# Side-chain edits in a minibinder against a DUF6664 domain

The binder covers a largely nonpolar surface of a DUF6664 domain-containing protein from Eubacteriales. This surface brings together helices from both ends of the target's sequence, with a short terminal loop at each edge.

Target sequence: MSEIKNFYKEYKDMFEEYLEDIIGNLKNKNEKYKQLQEQYYELLRKNRNLNWVLEGQNEGRNLNNYECKMLFKLIQIFYDMKEIEAKELFFLGGNEAYFYFKNMGILK

Starting binder, 66 residues: DFDISIEERKELIKELIKEAFEVLNSDMGFSEKIYAFSFLTGMALLLAADNPELMKIYEEEIKKNQ

Backbone model:
């Protein structure tokens, strides 16, 4: 069993790409995620200064009270999206463990 | 049905859980950590689930590594 090989150890660069593709497809299979993503980008479109802050380019600018409130909303939406991403990845990892054992002939 | 002995299952459970927590402490990205942790603990759980003594070992190793 110490010789068990798996995707995440042997192919780290491809592993990162694989997980990015899984996350990138969430908008096509999870309606709540799609709605959150749409809300996120709509808020950014309406509040261009927040886009610059998130990219680290807002040197020398202050945010007014409204912009601070919108930034708070963006952060909340971001974490709501991350929660959905985490649940998907956790489920996928556990599910892949089952198929890994079946493919190795360890579990019938 | 597992094609390995109870003692081999016991040692694998311990190794898998140890590796899972090593993943959490690594330089891997957040997404990679979640997937790999779930994969490794999932394997350990599959090895332990049908045997109460192995389930105790699983639970003890989780607590030991927290």
């Amino acid at each position: 069993m110490s010789e068990i090989k798996n995707f995440y150890k042997e192919y780290k660069d491809m592993f990162e790409e694989y997980l990015e593709d899984i996350i990138g497809n969430l908008k096509n299979k999870n309606e709540k995620y799609k709605q959150l993503q749409e809300q996120y980008y709509e808020l950014l479109r309406k509040n261009r200064n927040l886009n610059w802050v998130l990219e680290g380019q807002n040197e020398g600018r202050n945010l007014n009270n409204y912009e601070c409130k919108m930034l708070f909303k963006l952060i909340q939406i971001f974490y709501d999206m991350k929660e959905i991403e985490a649940k998907e990845l956790f489920f996928l990892g556990g599910n892949e463990a089952y198929f890994y054992f079946k493919n190795m002939g360890i579990l019938k | 049905d597992f094609d390995i002995s109870i003692e081999e299952r016991k040692e694998l459970i311990k190794e898998l859980i140890k590796e899972a927590f090593e993943v959490l402490n690594s330089d891997m990205g957040f997404s990679e950590k979640i997937y790999a942790f779930s994969f490794l603990t999932g394997m350990a759980l599959l090895l332990a689930a049908d045997n109460p003594e192995l389930m105790k070992i699983y639970e003890e190793e989780i607590k030991k590594n927290q």

The binder's second helix lies across the target's helices, while its first helix and the following loop approach target Y8. Its N-terminal loop meets target I106 and L107. All structures are computed, and every change in binding reflects a model's prediction for that interface rather than a measurement. Each mutant is made from, and compared with, the working design, the best one so far.

## The N-terminal loop and helix 2

The first mutant, F2→I, is favored by the calculation. Binder F2 rests on target I106 and L107, which the smaller isoleucine only grazes, but binder I4 now packs against target I106. Removing the ring may let the loop settle differently, so the benefit could lie with the neighbor. I2 enters the working design.

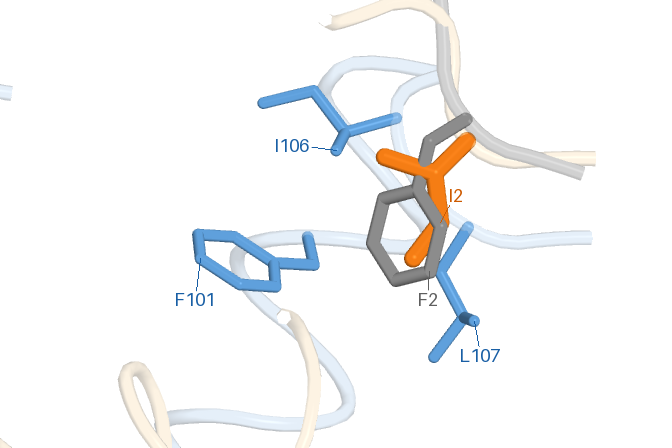
Binder edit F2→I beside target F101, I106 and L107, with the old side chain in gray, the new one in orange and target residues in blue. The close-ups each come from a single predicted structure, whose polar contacts are dashed; the text counts only contacts that most of the models share.

Combining I4→V with Y35→Q is expected to reduce affinity sharply, and the model cannot place this mutant with confidence. In the working design, binder I4 touches target I106, while Y35 in helix 2 sits among target F7, F15, L19, L92, G93 and E96. Putting a polar amide into that mostly nonpolar pocket seems the larger disturbance, though this pair cannot separate the two effects. Neither edit is kept.

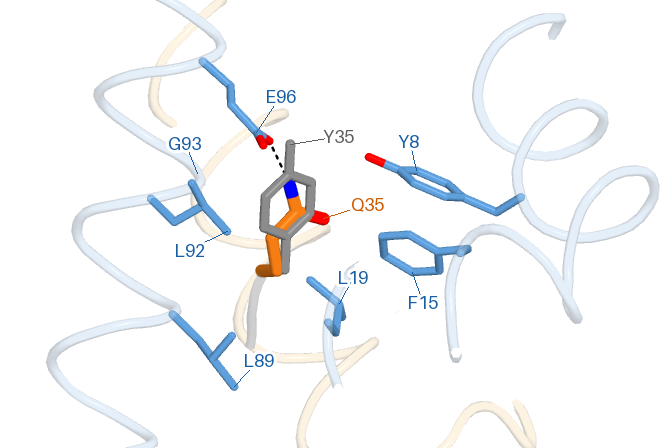
Binder edit Y35→Q with target F15, L19, L92, G93 and E96.

F30→P, near the start of helix 2, leaves computed binding about the same. The ring's contact with target A86 disappears, as does the hydrogen bond from binder E19 to target Y8. Proline often fits the first turn of a helix, and the A86 contact appears dispensable. With no clear gain, F30 stays.

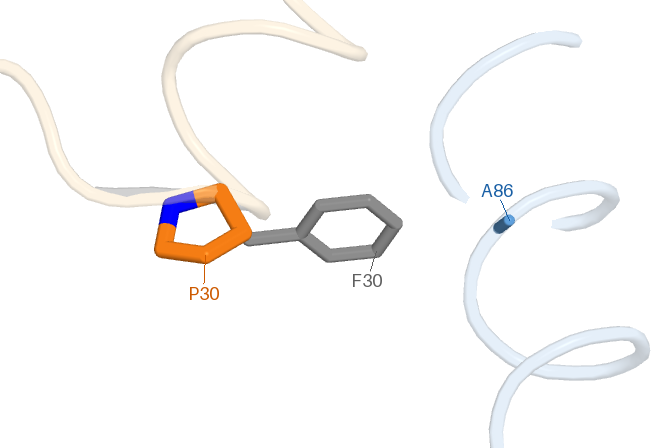
Binder edit F30→P next to target A86.

In the N-terminal loop, I4→K is predicted to stabilize the complex. Lysine's hydrocarbon stem keeps the contact with target I106, and new backbone hydrogen bonds join binder D1 to target K108 and binder D3 to target I106. This pairing of the chain ends plausibly outweighs the loss of binder Y35's contact with target E96. K4 is carried forward.

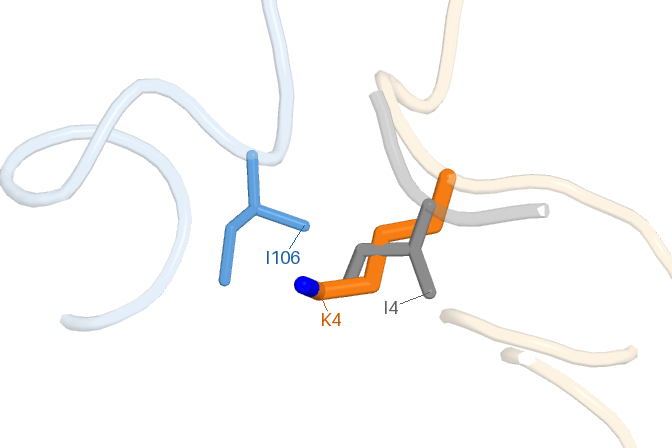
Binder edit I4→K next to target I106.

Computed binding goes down steeply for the helix 2 double mutant F39→K and L46→V, which has no reliable modelled position on the target. Binder F39 ordinarily covers target F7, G93, E96, A97 and Y100, and L46 lies against target A97, Y98 and F101. One edit brings charge to a nonpolar patch and the other shortens a packing side chain, so either could contribute. Both are discarded.

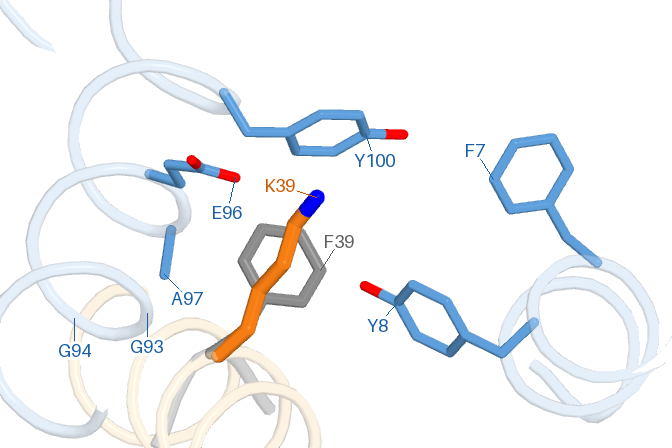
Binder edit F39→K with target F7, G93, E96, A97 and Y100.

D3→N makes no appreciable difference to predicted affinity. Asparagine keeps the backbone hydrogen bond to target I106 and adds some packing on that residue. Because the bond uses main-chain atoms, it probably depends little on whether the side chain is an acid or an amide. The working design retains D3.

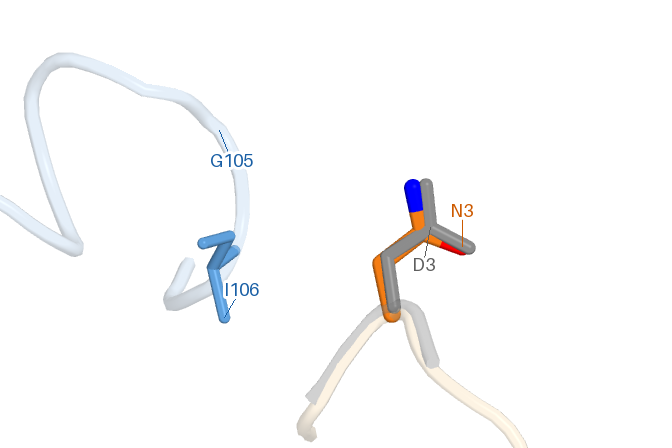
Binder edit D3→N beside target G105 and I106.

## Helix 2 across the target's helices

The mutant Y35→T is strongly disfavored by the calculation, and its placement on the target becomes uncertain. The working design's tyrosine reaches target F7, F15, Y18, L19, L92 and G93. Threonine retains a hydroxyl but is probably far too short to fill this space, and it is not adopted.

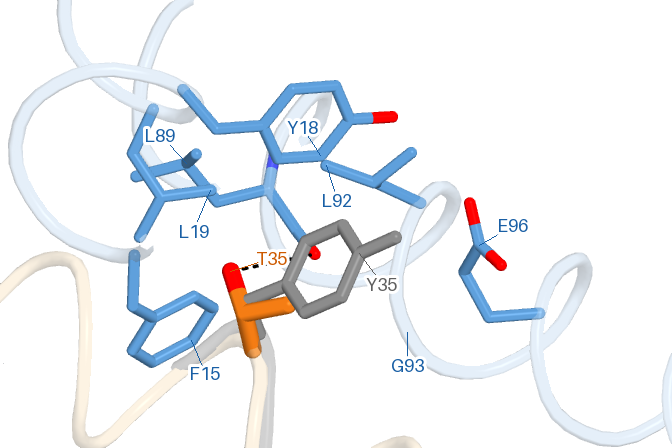
Binder edit Y35→T with target F15, Y18, L19, L92 and G93.

Y35→I is predicted to destabilize the complex severely, again without a dependable binding arrangement. Isoleucine is fully nonpolar, so hydrophobicity alone evidently does not satisfy the pocket. Like threonine, it branches close to the backbone and lacks the reach and flat face that the ring presents to target F15, Y18 and L19. Y35 remains.

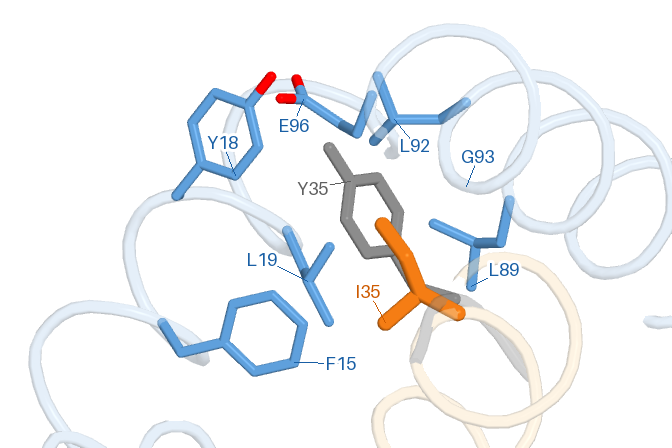
Binder edit Y35→I with target F15, Y18, L19, L92 and G93.

Farther along the helix, L46→I is essentially neutral in the calculation. Isoleucine preserves leucine's contacts with target A97, Y98 and F101 and also reaches target L107. This site appears to accept either shape of a similarly sized nonpolar side chain, and the working design keeps leucine.

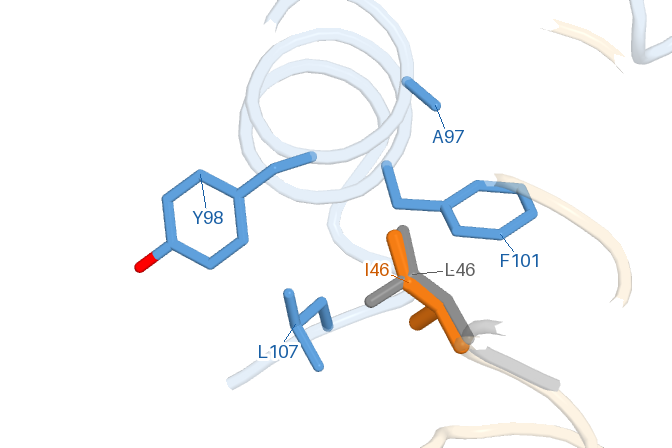
Binder edit L46→I with target A97, Y98, F101 and L107.

With F39→K alone, computed binding goes down by a wide margin. Lysine still lies along target G93, E96 and A97, but loses the ring's aromatic partners, target F7 and Y100, and forms no salt bridge with target E96. The binder's N-terminal loop also gives up its backbone hydrogen bonds and K4 packing. New contacts from binder I2 to target I106 and binder Y35 to target Y8 evidently do not compensate. F39→K is thus enough to account for the earlier double mutant's drop, leaving the effect of L46→V unknown. F39 is retained.

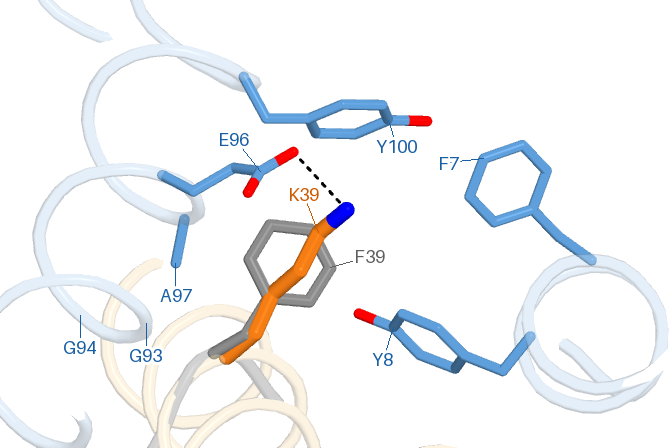
Binder edit F39→K with target F7, G93, E96, A97 and Y100.

## Around target Y8 and the neighboring pocket

M28→K, in the loop between the binder's first two helices, is expected to reduce affinity. Methionine packs against target Y8, whereas lysine finds no lasting partner. The hydrogen bond from binder E19 to target Y8 also goes, and binder E32 leaves target E16 and L19. Although binder Y35 gains packing and a hydrogen bond with target E96, the charged substitution seems to loosen this edge of the interface. M28 stays.

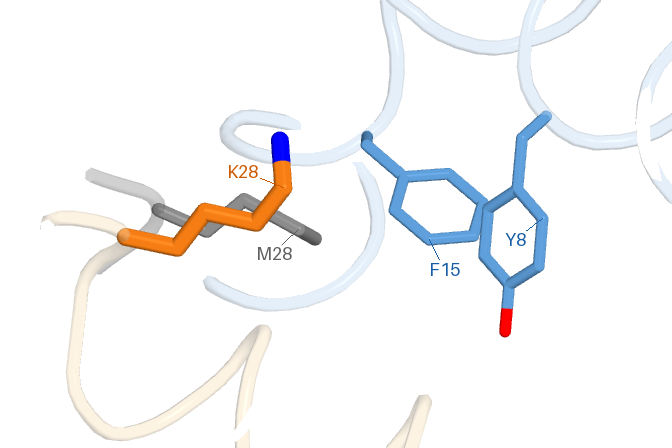
Binder edit M28→K near target Y8 and F15.

Together, Y35→F and M43→L in helix 2 are expected to enhance affinity. Phenylalanine keeps all of tyrosine's packing partners and adds target E96. Leucine holds on to target A97 and F101 but gives up methionine's contact with target Y100. The ring at position 35 evidently works without its hydroxyl, and dropping that group may spare the cost of burying it. Neither edit is tested alone, so the gain belongs to the pair, and both join the working design.

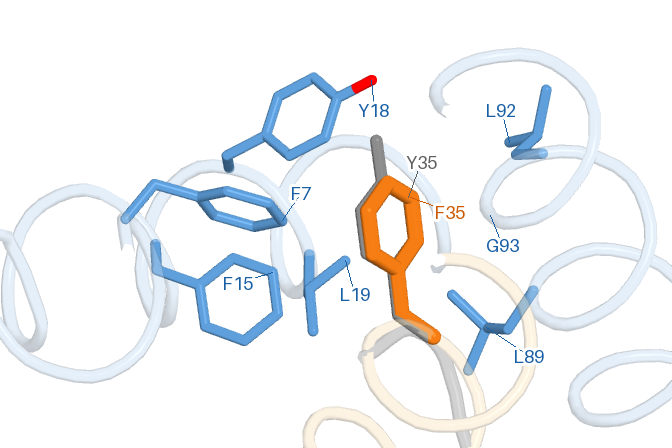
Binder edit Y35→F with target F7, F15, Y18, L19 and L92.

In helix 1, E19→S is disfavored by the calculation. Glutamate packs on target M1 and hydrogen-bonds to target Y8, while the short serine loses that bond and scarcely reaches M1. Binder F35 and F39 also lose touch with target F7. Since the F30→P mutant sheds the same hydrogen bond at no clear cost, the wider loss of packing may matter more than the bond alone. E19 is kept.

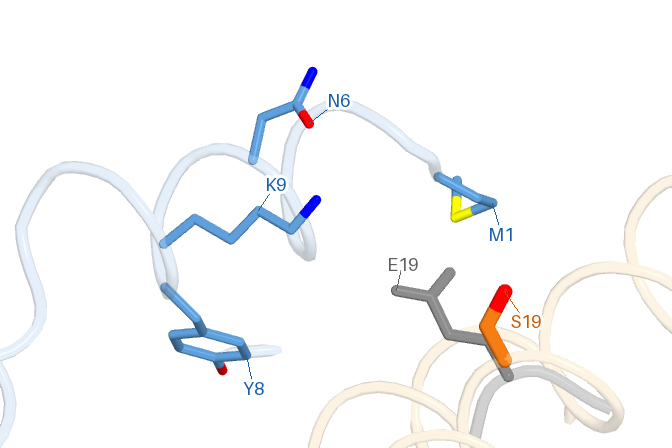
Binder edit E19→S with target M1, N6, Y8 and K9.

## The central contacts and the chain ends

F35→Q is predicted to destabilize the complex greatly, leaving no trustworthy model of how the chains meet. Glutamine is longer than threonine or isoleucine, but its flexible, polar side chain is probably a poor substitute for a ring among target F7, F15, Y18, L19 and L92. This result suggests that glutamine also drives the drop in the earlier mutant pairing it with I4→V. F35 stays in place.

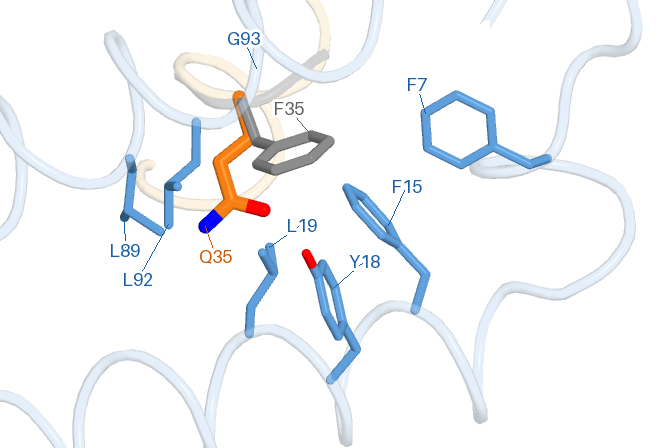
Binder edit F35→Q, laid onto the working design's pose, with target F7, F15, Y18, L19 and L92.

For K4→A, computed binding goes down. In the current working design, lysine packs on target I106 and forms a salt bridge with target E3. Alanine does neither, and the backbone hydrogen bonds from binder D1 and D3 vanish too, with only a new contact between binder L46 and target L107 in return. Isoleucine at position 4 also lacks those bonds, so lysine's length and charge may both help to seat the loop. K4 is retained.

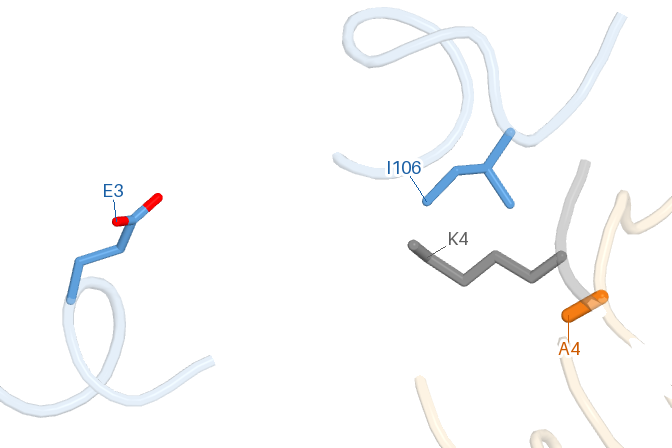
Binder edit K4→A with target E3 and I106.

The pair F39→Y and L43→D is heavily disfavored by the calculation, and no confident complex emerges. Tyrosine preserves the ring that meets target F7 and Y100, although its hydroxyl needs room. Aspartate puts a short, charged side chain where leucine packs on target A97 and F101. That is chemically the likelier cause, but the edits are not tested separately. Neither is carried forward.

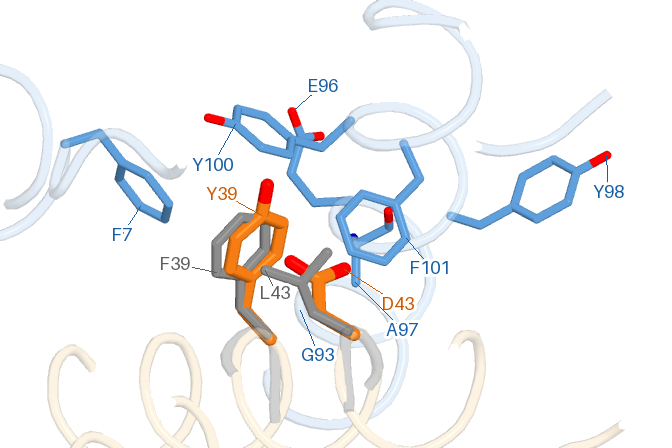
Binder edits F39→Y and L43→D, laid onto the working design's pose, with target F7, A97, Y100 and F101.

## The complex as a whole

The best design overall carries F2→I, I4→K, Y35→F and M43→L. Its interface is modelled with confidence, and the calculation favors it by a large margin over the starting binder.

Final binder: DIDKSIEERKELIKELIKEAFEVLNSDMGFSEKIFAFSFLTGLALLLAADNPELMKIYEEEIKKNQ

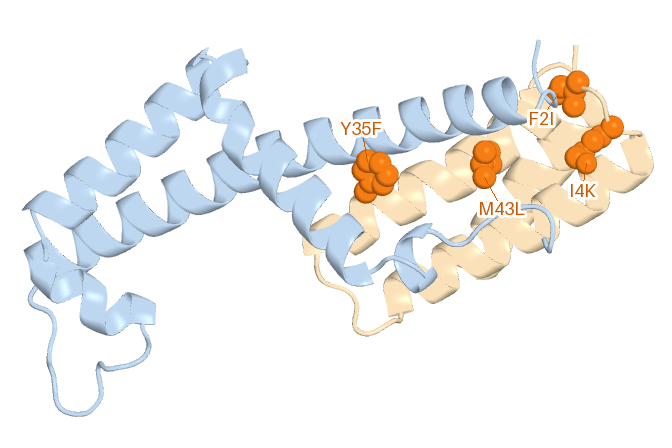
The whole final complex, with the target in pale blue, the binder in pale orange and the side chains that differ from the start as orange spheres.

## What the target asks of a binder

The predictions favor a nonpolar face on binder helix 2, centered on aromatic rings at positions 35 and 39. Position 35 takes phenylalanine or tyrosine in the pocket around target F15, Y18, L19 and L92, while phenylalanine at 39 spans target F7 and Y100. Against target A97 and F101, medium-sized nonpolar residues fit: leucine or methionine at 43, and leucine or isoleucine at 46. Binder I34, L40 and L47 extend this face, and S38 hydrogen-bonds to the backbone of target F90 and G94, though none of these is tested by an edit.

At the edges, the calculation prefers methionine at 28 and glutamate at 19, both reaching target Y8. It also favors isoleucine over phenylalanine at 2, and lysine at 4, which accompanies backbone pairing with the target's C-terminal loop. Positions 3 and 30 tolerate the substitutions tried.

The predictions argue most strongly against replacing the ring at 35 with a smaller or polar side chain, and against lysine at 39. Lysine at 28 and short side chains at 4 or 19 also lower computed binding, and an acid at 43 is suspect on the evidence of a paired edit.